The starting design is a nanobody that lays its three CDR loops over a stretch of β-strand and the neighbouring helices of its target, a non-specific serine/threonine protein kinase from a TACK group archaeon. All structures and binding effects described here are predicted by computation, and none has been measured.

Target sequence: MWIVVLAFRERVEKKLHEEEKEYEIEQLMKEKRSEEYEVLEEVFDRSTLMVIYDFMNSGTIDRIYGVVKAGKESRVYWGKDKAGNELAIKIYLTVSAEFRKGMLKYIEGDPRFKNVKRDTRSLIFAWAQKEFKNLEQALAAKVRVPKPIAVRNNVLIMEFIGKNGIGAPSMKEQPPENPERIYKMLITYLKRLYQKAELVHGDLSEYNIMIWKGRPVLFDMSQAVPLSHPMADFLLNRDIANINRFFHRLGVKVLPPNEFHRVVTGIGSA

Starting nanobody: QVQLVESGGGLVQVGGSLRLSCVVSGSLFNLAALGWYRQAPGKRREMVADIGLLSSPDYAGSVKGRFTISRDNAKKTSYLQMNNVKPEDTGVYYCRLFAQGDYWGQGTQVTVSS

Computed backbone of the complex, before any changes:
């Protein structure tokens, strides 16, 4: 009897807390049509709020602080889970006509995402799911990426690369102190990504690589495609060109593009 | 260009109340986490309170139940209501804003006298 009473009491207390949070949100929306409502809608739409609330109720997110990166198509927020681990909470907002066209090229050629509807909402959800899957595969291949934690609809939760809400700089913002070592590590990452994860990053550049604790971290895996994708080899060659251009400017004696490609793919090495 | 201006500091008697304000310029206030920190003489700067976008405020154990952080998005202002103040609350209080960077005010002195 006492165990059942305690379990019932805990369930009632949890439900009352959830109702109070919903009531607080409703009161904010009802009592005034004010700049506060416009700001909340500008930050999070209602469906996004419900996803975030579900994550907070489950304990996946304990706190959401402020924005870390604000772009036209997505924003990244700093948060924490119940254990105090820092989170990057990426929210896909909307798509421009040009971004939509680009998304379709990557999704339509990817067998992991067959039958995705072409409306904006479905594409955004598929894009978030695609990034989550790519992060999982890269991590399993021992490529340093933000650890994926959860994804639902347009909300992707992953490891925060940085400390106390301050993200690690990109290589563009802060070029590496030992560029020759970082270049060699990136060749190894692309090799693992290709040969073990069976992925091509597809948008690799100094803007999408952070340096954290002396190691490169590949950021923004959203465009990554499987090797079966029709664009895979074109994207790999573009990644190689971008990396070589950056490190050449830093004075590194880079591999010729065809040799870099051979190292990454293993083709012709036998 | 984010600027933070604290006000409301000064002398307060033990057991009294004081309200600190931090007015923030810039367009990112509504996307920001807000905080209040303090530094007592000879001590490190410590968190007093913070408040995010969709979470309950968090407080240092030493001020819980006595201090309240709040925000007024229309006025782009962060508040720290200090009630039942104690001598150990004496120090320089700094407001903090986090949005695409970490921003701090100049600080405002709070002195608790008996």
């Amino acid at each position: 009897m006492w165990i059942v009473v305690l379990a019932f009491r805990e369930r009632v207390e949890k439900k009352l807390h959830e109702e109070e949070k919903e009531y607080e949100i409703e009161q904010l929306m009802k009592e005034k049509r004010s700049e506060e409502y416009e700001v909340l809608e500008e930050v999070f739409d209602r469906s996004t709020l419900m996803v975030i609330y579900d994550f907070m109720n489950s304990g996946t997110i304990d706190r959401i602080y402020g924005v870390v990166k604000a772009g036209k198509e997505s924003r990244v927020y700093w948060g924490k889970d119940k254990a105090g681990n820092e989170l990057a909470i990426k929210i896909y907002l909307t798509v421009s006509a040009e971004f939509r066209k680009g998304m379709l090229k990557y999704i339509e050629g990817d067998p992991r995402f067959k039958n995705v509807k072409r409306d904006t909402r479905s594409l955004i959800f598929a894009w978030a799911q695609k990034e989550f899957k790519n992060l999982e595969q890269a991590l399993a291949a021992k490529v340093r990426v933000p650890k994926p934690i959860a994804v639902r609809n347009n909300v992707l939760i992953m490891e925060f690369i940085g400390k106390n809400g301050i993200g690690a700089p990109s290589m563009k913002e802060q070029p590496p102190e030992n560029p020759e070592r970082i270049y060699k590590m990136l060749i190894t990452y692309l090799k693992r990504l290709y040969q073990k994860a069976e992925l091509v990053h597809g948008d690799l550049s100094e803007y999408n690589i952070m340096i954290w604790k002396g190691r490169p971290v590949l950021f923004d895996m959203s465009q990554a495609v499987p090797l079966s994708h029709p664009m895979a080899d074109f994207l790999l060659n573009r990644d190689i060109a971008n990396i070589n251009r950056f490190f050449h400017r830093l004075g590194v004696k880079v591999l010729p593009p065809n040799e870099f490609h051979r190292v990454v793919t293993g083709i012709g090495s036998a | 260009q984010v600027q933070l201006v604290e006000s409301g500091g000064g002398l307060v008697q033990v057991g009294g109340s004081l309200r600190l304000s931090c007015v923030v310029s810039g367009s990112l206030f509504n996307l920001a986490a807000l905080g209040w920190y303090r530094q007592a003489p000879g001590k490190r700067r410590e968190m007093v309170a913070d408040i995010g976008l969709l979470s309950s405020p968090d407080y240092a154990g030493s001020v819980k139940g006595r201090f309240t952080i709040s925000r007024d998005n229309a006025k782009k202002t962060s508040y720290l209501q200090m009630n039942n103040v104690k001598p150990e609350d004496t120090g320089v209080y700094y407001c903090r804003l986090f949005a695409q960077g970490d921003y701090w005010g100049q600080g405002t002195q709070v002195t608790v006298s008996s």

Residues are numbered sequentially along each chain, not by an antibody scheme. The binder's Leu31 and Gln100 make backbone hydrogen bonds with the target's Val67, and its Leu53 does the same with Ile64. Around these, CDR1 and CDR2 cover a largely hydrophobic surface including target Val43, Phe44 and Tyr65, while CDR3 reaches Val68 and Trp78. This design is the current lead until a variant improves on it. Replacements are always in the binder.

## Position 54

The first variant puts glutamate in place of Leu54, a CDR2 residue resting on the target's Phe44 and Leu49. It is predicted to bind worse, and the model cannot place it reliably. Burying a charge among hydrophobic side chains probably costs too much.

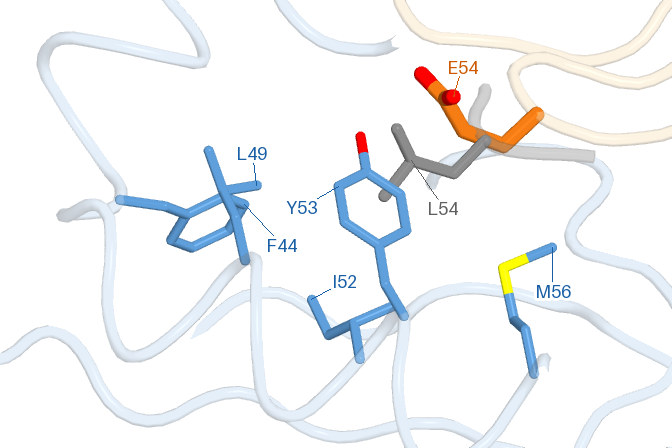
Glutamate in place of Leu54 near target Phe44 and Leu49, with the old side chain gray, the new one orange and target residues blue. These views use one predicted model apiece and draw its polar contacts as dashes; the text counts only contacts that most of the models share.

## Positions 33 and 50

Serine goes in place of Ala33, which lies against target Tyr65, and tryptophan in place of Asp50, which grazes the same ring. The result is a large predicted loss, with no dependable pose. A polar hydroxyl or a bulky indole might each sit poorly beside Tyr65, but their effects cannot be separated.

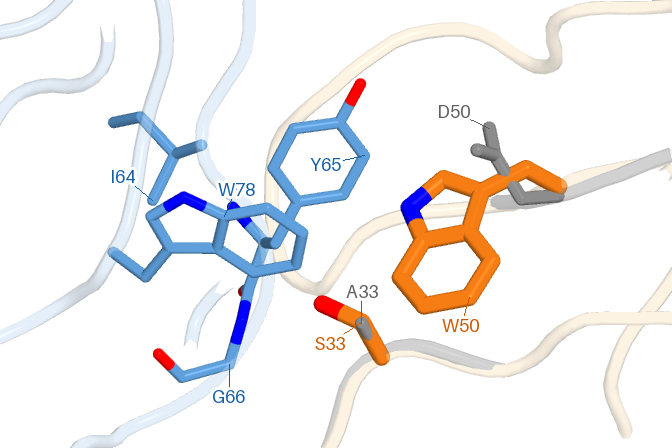
Serine in place of Ala33 and tryptophan in place of Asp50, laid onto the earlier pose near target Tyr65 and Trp78.

## Positions 50 and 58

This variant has tyrosine in place of Asp50, at the edge of target Tyr65, and threonine in place of Asp58, which forms a salt bridge with target Arg63. Predicted affinity falls sharply, and the placement is again uncertain. Crowding at position 50 would fit both aromatics tried there, though removing negative charge near Arg63 could also matter.

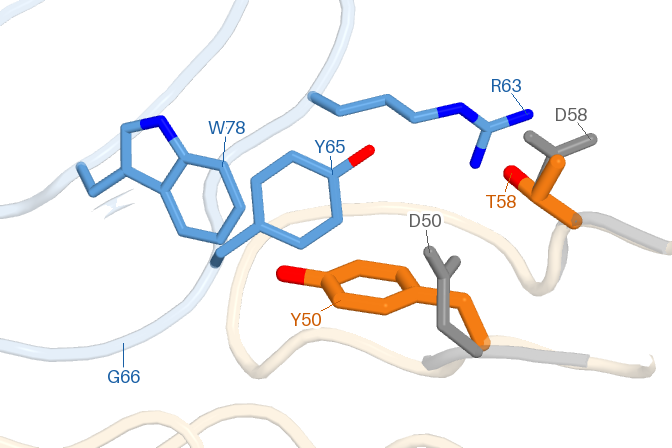
Tyrosine in place of Asp50 and threonine in place of Asp58, laid onto the earlier pose near target Arg63 and Tyr65.

## Positions 32 and 54

Next come glutamine in place of Ala32, which brushes target Gly66, and tyrosine in place of Leu54, the partner of target Phe44 and Leu49. By the model, this variant is far less likely to bind. No trustworthy pose emerges, and either larger side chain may lack room.

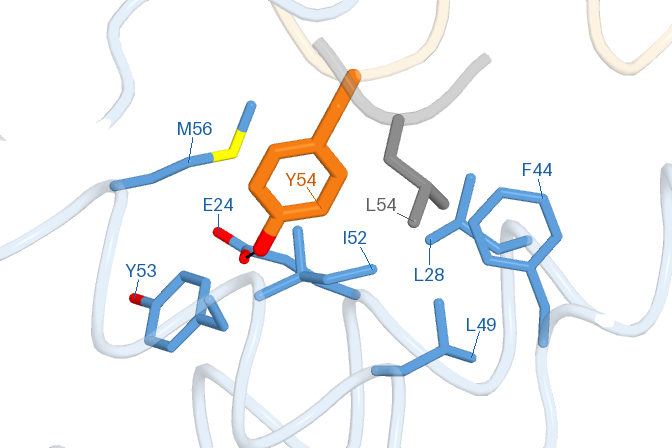
Tyrosine in place of Leu54 near target Phe44, Leu49, Ile52 and Tyr53.

## Positions 30 and 96

Phenylalanine goes in place of Asn30 and glutamine in place of Arg96, residues that only skim target Val43 and Asn164, respectively. Predicted binding is essentially unchanged, and the starting design remains the current lead. Phe30 just reaches target Glu36, and Gln96 has no lasting contact, so both positions seem peripheral.

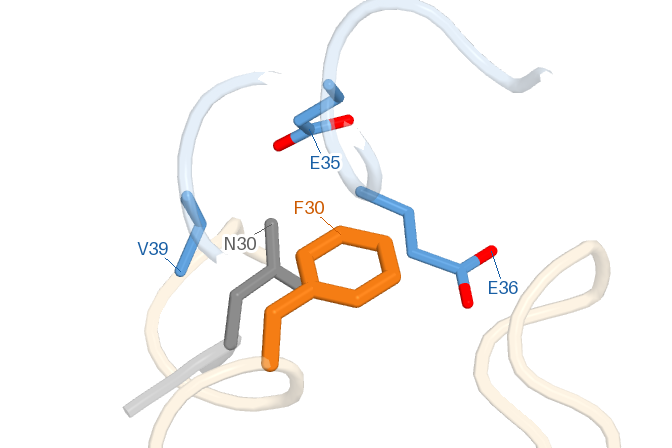
Phenylalanine in place of Asn30 near target Glu35, Glu36 and Val39.

## Position 56

Here proline stands in place of Ser56, whose backbone hydrogen-bonds to target Arg63. This brings a predicted gain, and the variant becomes the current lead.

Pro56 packs against Arg63, while the binder's Leu53 and Leu54 add backbone hydrogen bonds to target Tyr65 and Ile64, respectively. Proline restricts backbone rotation, so it may hold CDR2 in a shape that pairs with the strand. The gain comes even though Asp58 loses its salt bridge.

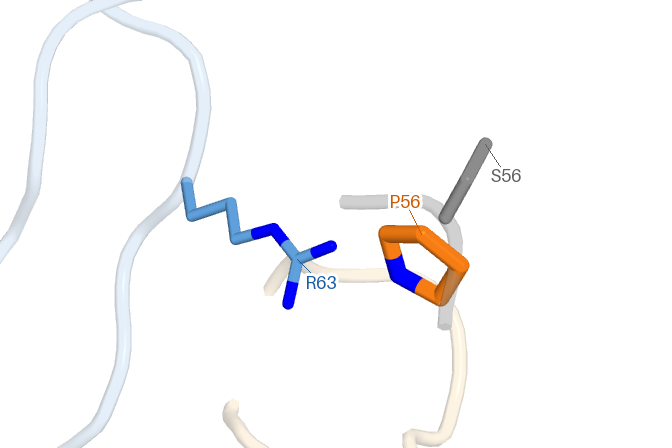
Proline in place of Ser56 beside target Arg63.

## Positions 32 and 56

Leucine goes in place of both Ala32, lightly touching target Tyr65 and Gly66, and Pro56, which rests on target Arg63. Predicted affinity falls.

The binder shifts, bringing Leu32 onto target Leu40 and Leu56 onto target Arg9, Glu10 and Glu13. Its Leu31 loses the backbone bond to Val67. Extra bulk at 32 or a looser CDR2 could be responsible.

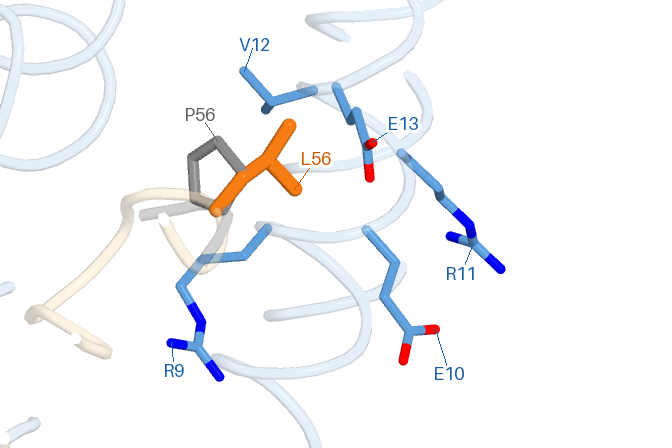
Leucine in place of Pro56 near target Arg9, Glu10 and Glu13, with the old binder laid onto the new pose.

## Positions 31 and 33

This variant carries tyrosine in place of Leu31, which covers target Val43, Val67 and Arg75, and leucine in place of Ala33, against target Tyr65. It is predicted to bind better and takes over as the current lead.

Tyr31 keeps the same partners and the backbone bond to Val67, while Leu33 spans target Tyr65 and Trp78. Fuller coverage of this surface is a plausible reason, though neither replacement is tested alone.

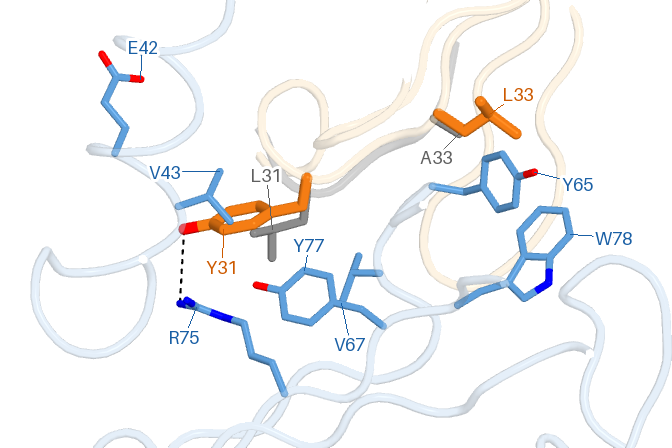
Tyrosine in place of Leu31 and leucine in place of Ala33 near target Val43, Tyr65, Val67, Arg75 and Trp78.

## Position 53

Valine goes in place of Leu53, which lies on target Gly66 and Tyr77 and bonds to the backbone of Ile64 and Tyr65. Predicted affinity holds about level, so the current lead stays. Val53 packs on target Phe44 and Tyr65 instead, and the preserved backbone bonds may explain the tolerance.

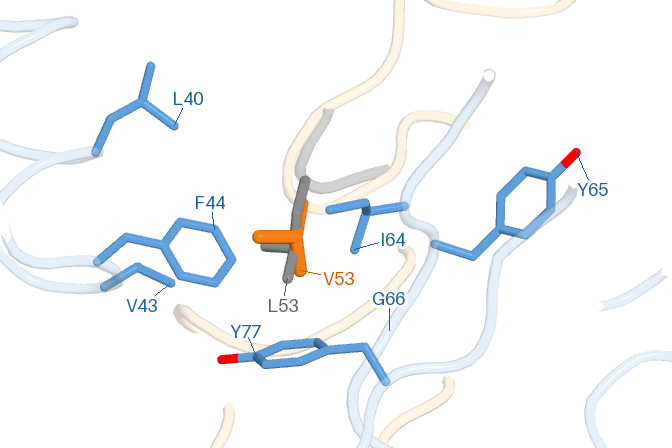
Valine in place of Leu53 near target Phe44, Ile64, Tyr65 and Tyr77.

## Positions 52 and 53

Alanine in place of Gly52, which skirts target Ile64 and Tyr65, accompanies isoleucine in place of Leu53, over target Gly66 and Tyr77. The pair gives a predicted loss.

Ala52 presses on Tyr65, and Ile53 extends its packing to target Val43, Phe44 and Tyr65, although Pro56 leaves Arg63. These contacts do not clearly explain the loss. The loop may need glycine's small size or flexibility.

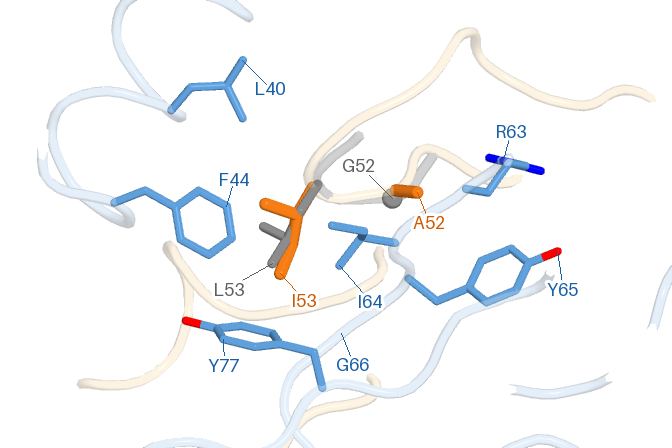
Alanine in place of Gly52 and isoleucine in place of Leu53 near target Phe44, Ile64 and Tyr65.

## Position 99

In CDR3, tryptophan goes in place of Ala99, which has only a glancing contact with target Val67. Predicted affinity falls steeply, and the model finds no convincing pose. Such a large ring probably cannot fit so close to the strand.

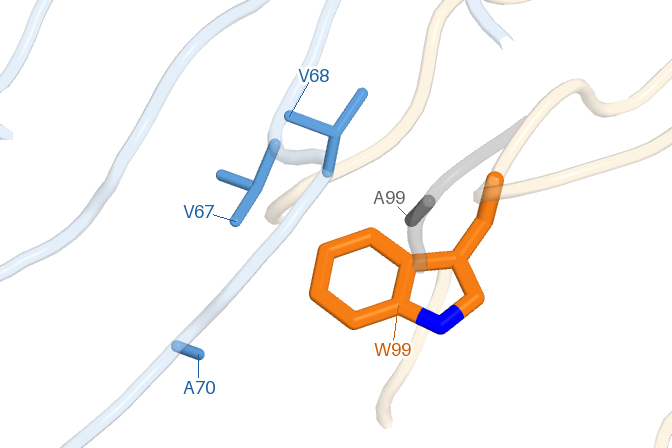
Tryptophan in place of Ala99 near target Val67, Val68 and Ala70.

## Positions 53 and 102

This variant combines isoleucine in place of Leu53, over target Gly66 and Tyr77, with tyrosine in place of Asp102, now only grazing target Ile166. By the model it is more likely to bind, and it becomes the current lead.

Ile53 adds target Phe44 and Tyr65 to its packing. Tyr102 lies on Ile166 and hydrogen-bonds to the backbone of target Asn164, a good match for a ring tipped with a hydroxyl. Elsewhere, Leu33 gains a backbone bond to Tyr65 and the Asp58 salt bridge returns. Since Ile53 also appears in a predicted loss, Tyr102 is a tempting explanation, but it is never tested alone.

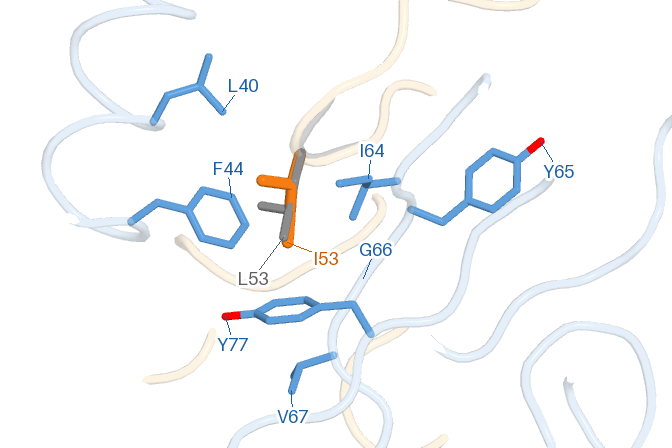
Isoleucine in place of Leu53 near target Phe44, Tyr65, Gly66 and Tyr77.

## Position 98

Leucine goes in place of Phe98, whose ring sits among target Gly66, Val68, Trp78 and Gly165. The variant is predicted to bind far worse. Leu98 retains only Trp78, and the binder's Leu33 loses its backbone bond to Tyr65. A flat ring probably fills this glycine-lined hollow better than a branched chain.

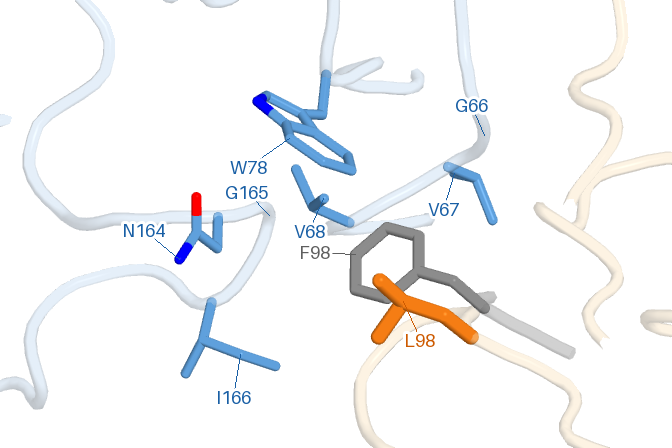
Leucine in place of Phe98 near target Gly66, Val68, Trp78 and Gly165.

## Positions 55 and 98

Alanine in place of Ser55, beside target Arg63, joins leucine in place of Phe98, in the hollow by target Trp78. The outcome is a predicted loss.

Ala55 touches Arg63 and Tyr65, and Leu98 reaches Trp78 and Gly165, but the backbone bonds of Leu33 and Gln100 disappear. The drop is milder than with Leu98 alone, so Ala55 may partly offset the missing ring.

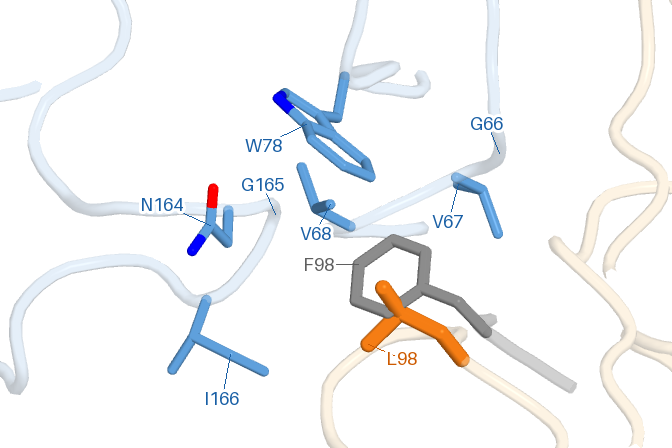
Leucine in place of Phe98, in the variant with Ala55, near target Val68, Trp78 and Gly165.

## What this target wants

The best design carries Tyr31, Leu33, Ile53, Pro56 and Tyr102. It is predicted to bind far better than the starting nanobody, with a confidently modelled interface.

Final nanobody: QVQLVESGGGLVQVGGSLRLSCVVSGSLFNYALLGWYRQAPGKRREMVADIGILSPPDYAGSVKGRFTISRDNAKKTSYLQMNNVKPEDTGVYYCRLFAQGYYWGQGTQVTVSS

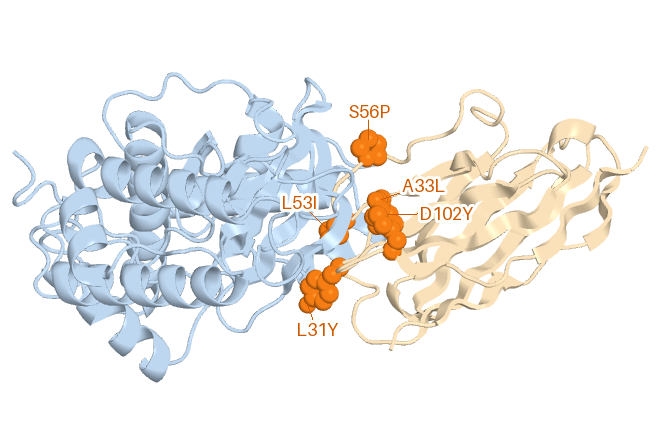
The final complex, with the target pale blue, the binder pale orange and side chains that differ from the start as orange spheres.

The predictions favor a binder that pairs its backbone with the target strand from Ile64 to Val67, through binder positions 31, 33, 53, 54 and 100, with proline at 56 apparently steadying CDR2. Hydrophobic side chains surround those bonds: phenylalanine at 98 by target Trp78, an aliphatic residue at 53, and leucine at 54, which ends up against target Leu40, Met56 and Ile64. Tyr31 with Leu33, and Tyr102 with Ile53, are favored as pairs.

The predictions argue against a charge at 54, tryptophan at 99 and leucine at 98. Enlarging positions 32, 50 or 52 also looks risky, although each is changed only alongside another replacement.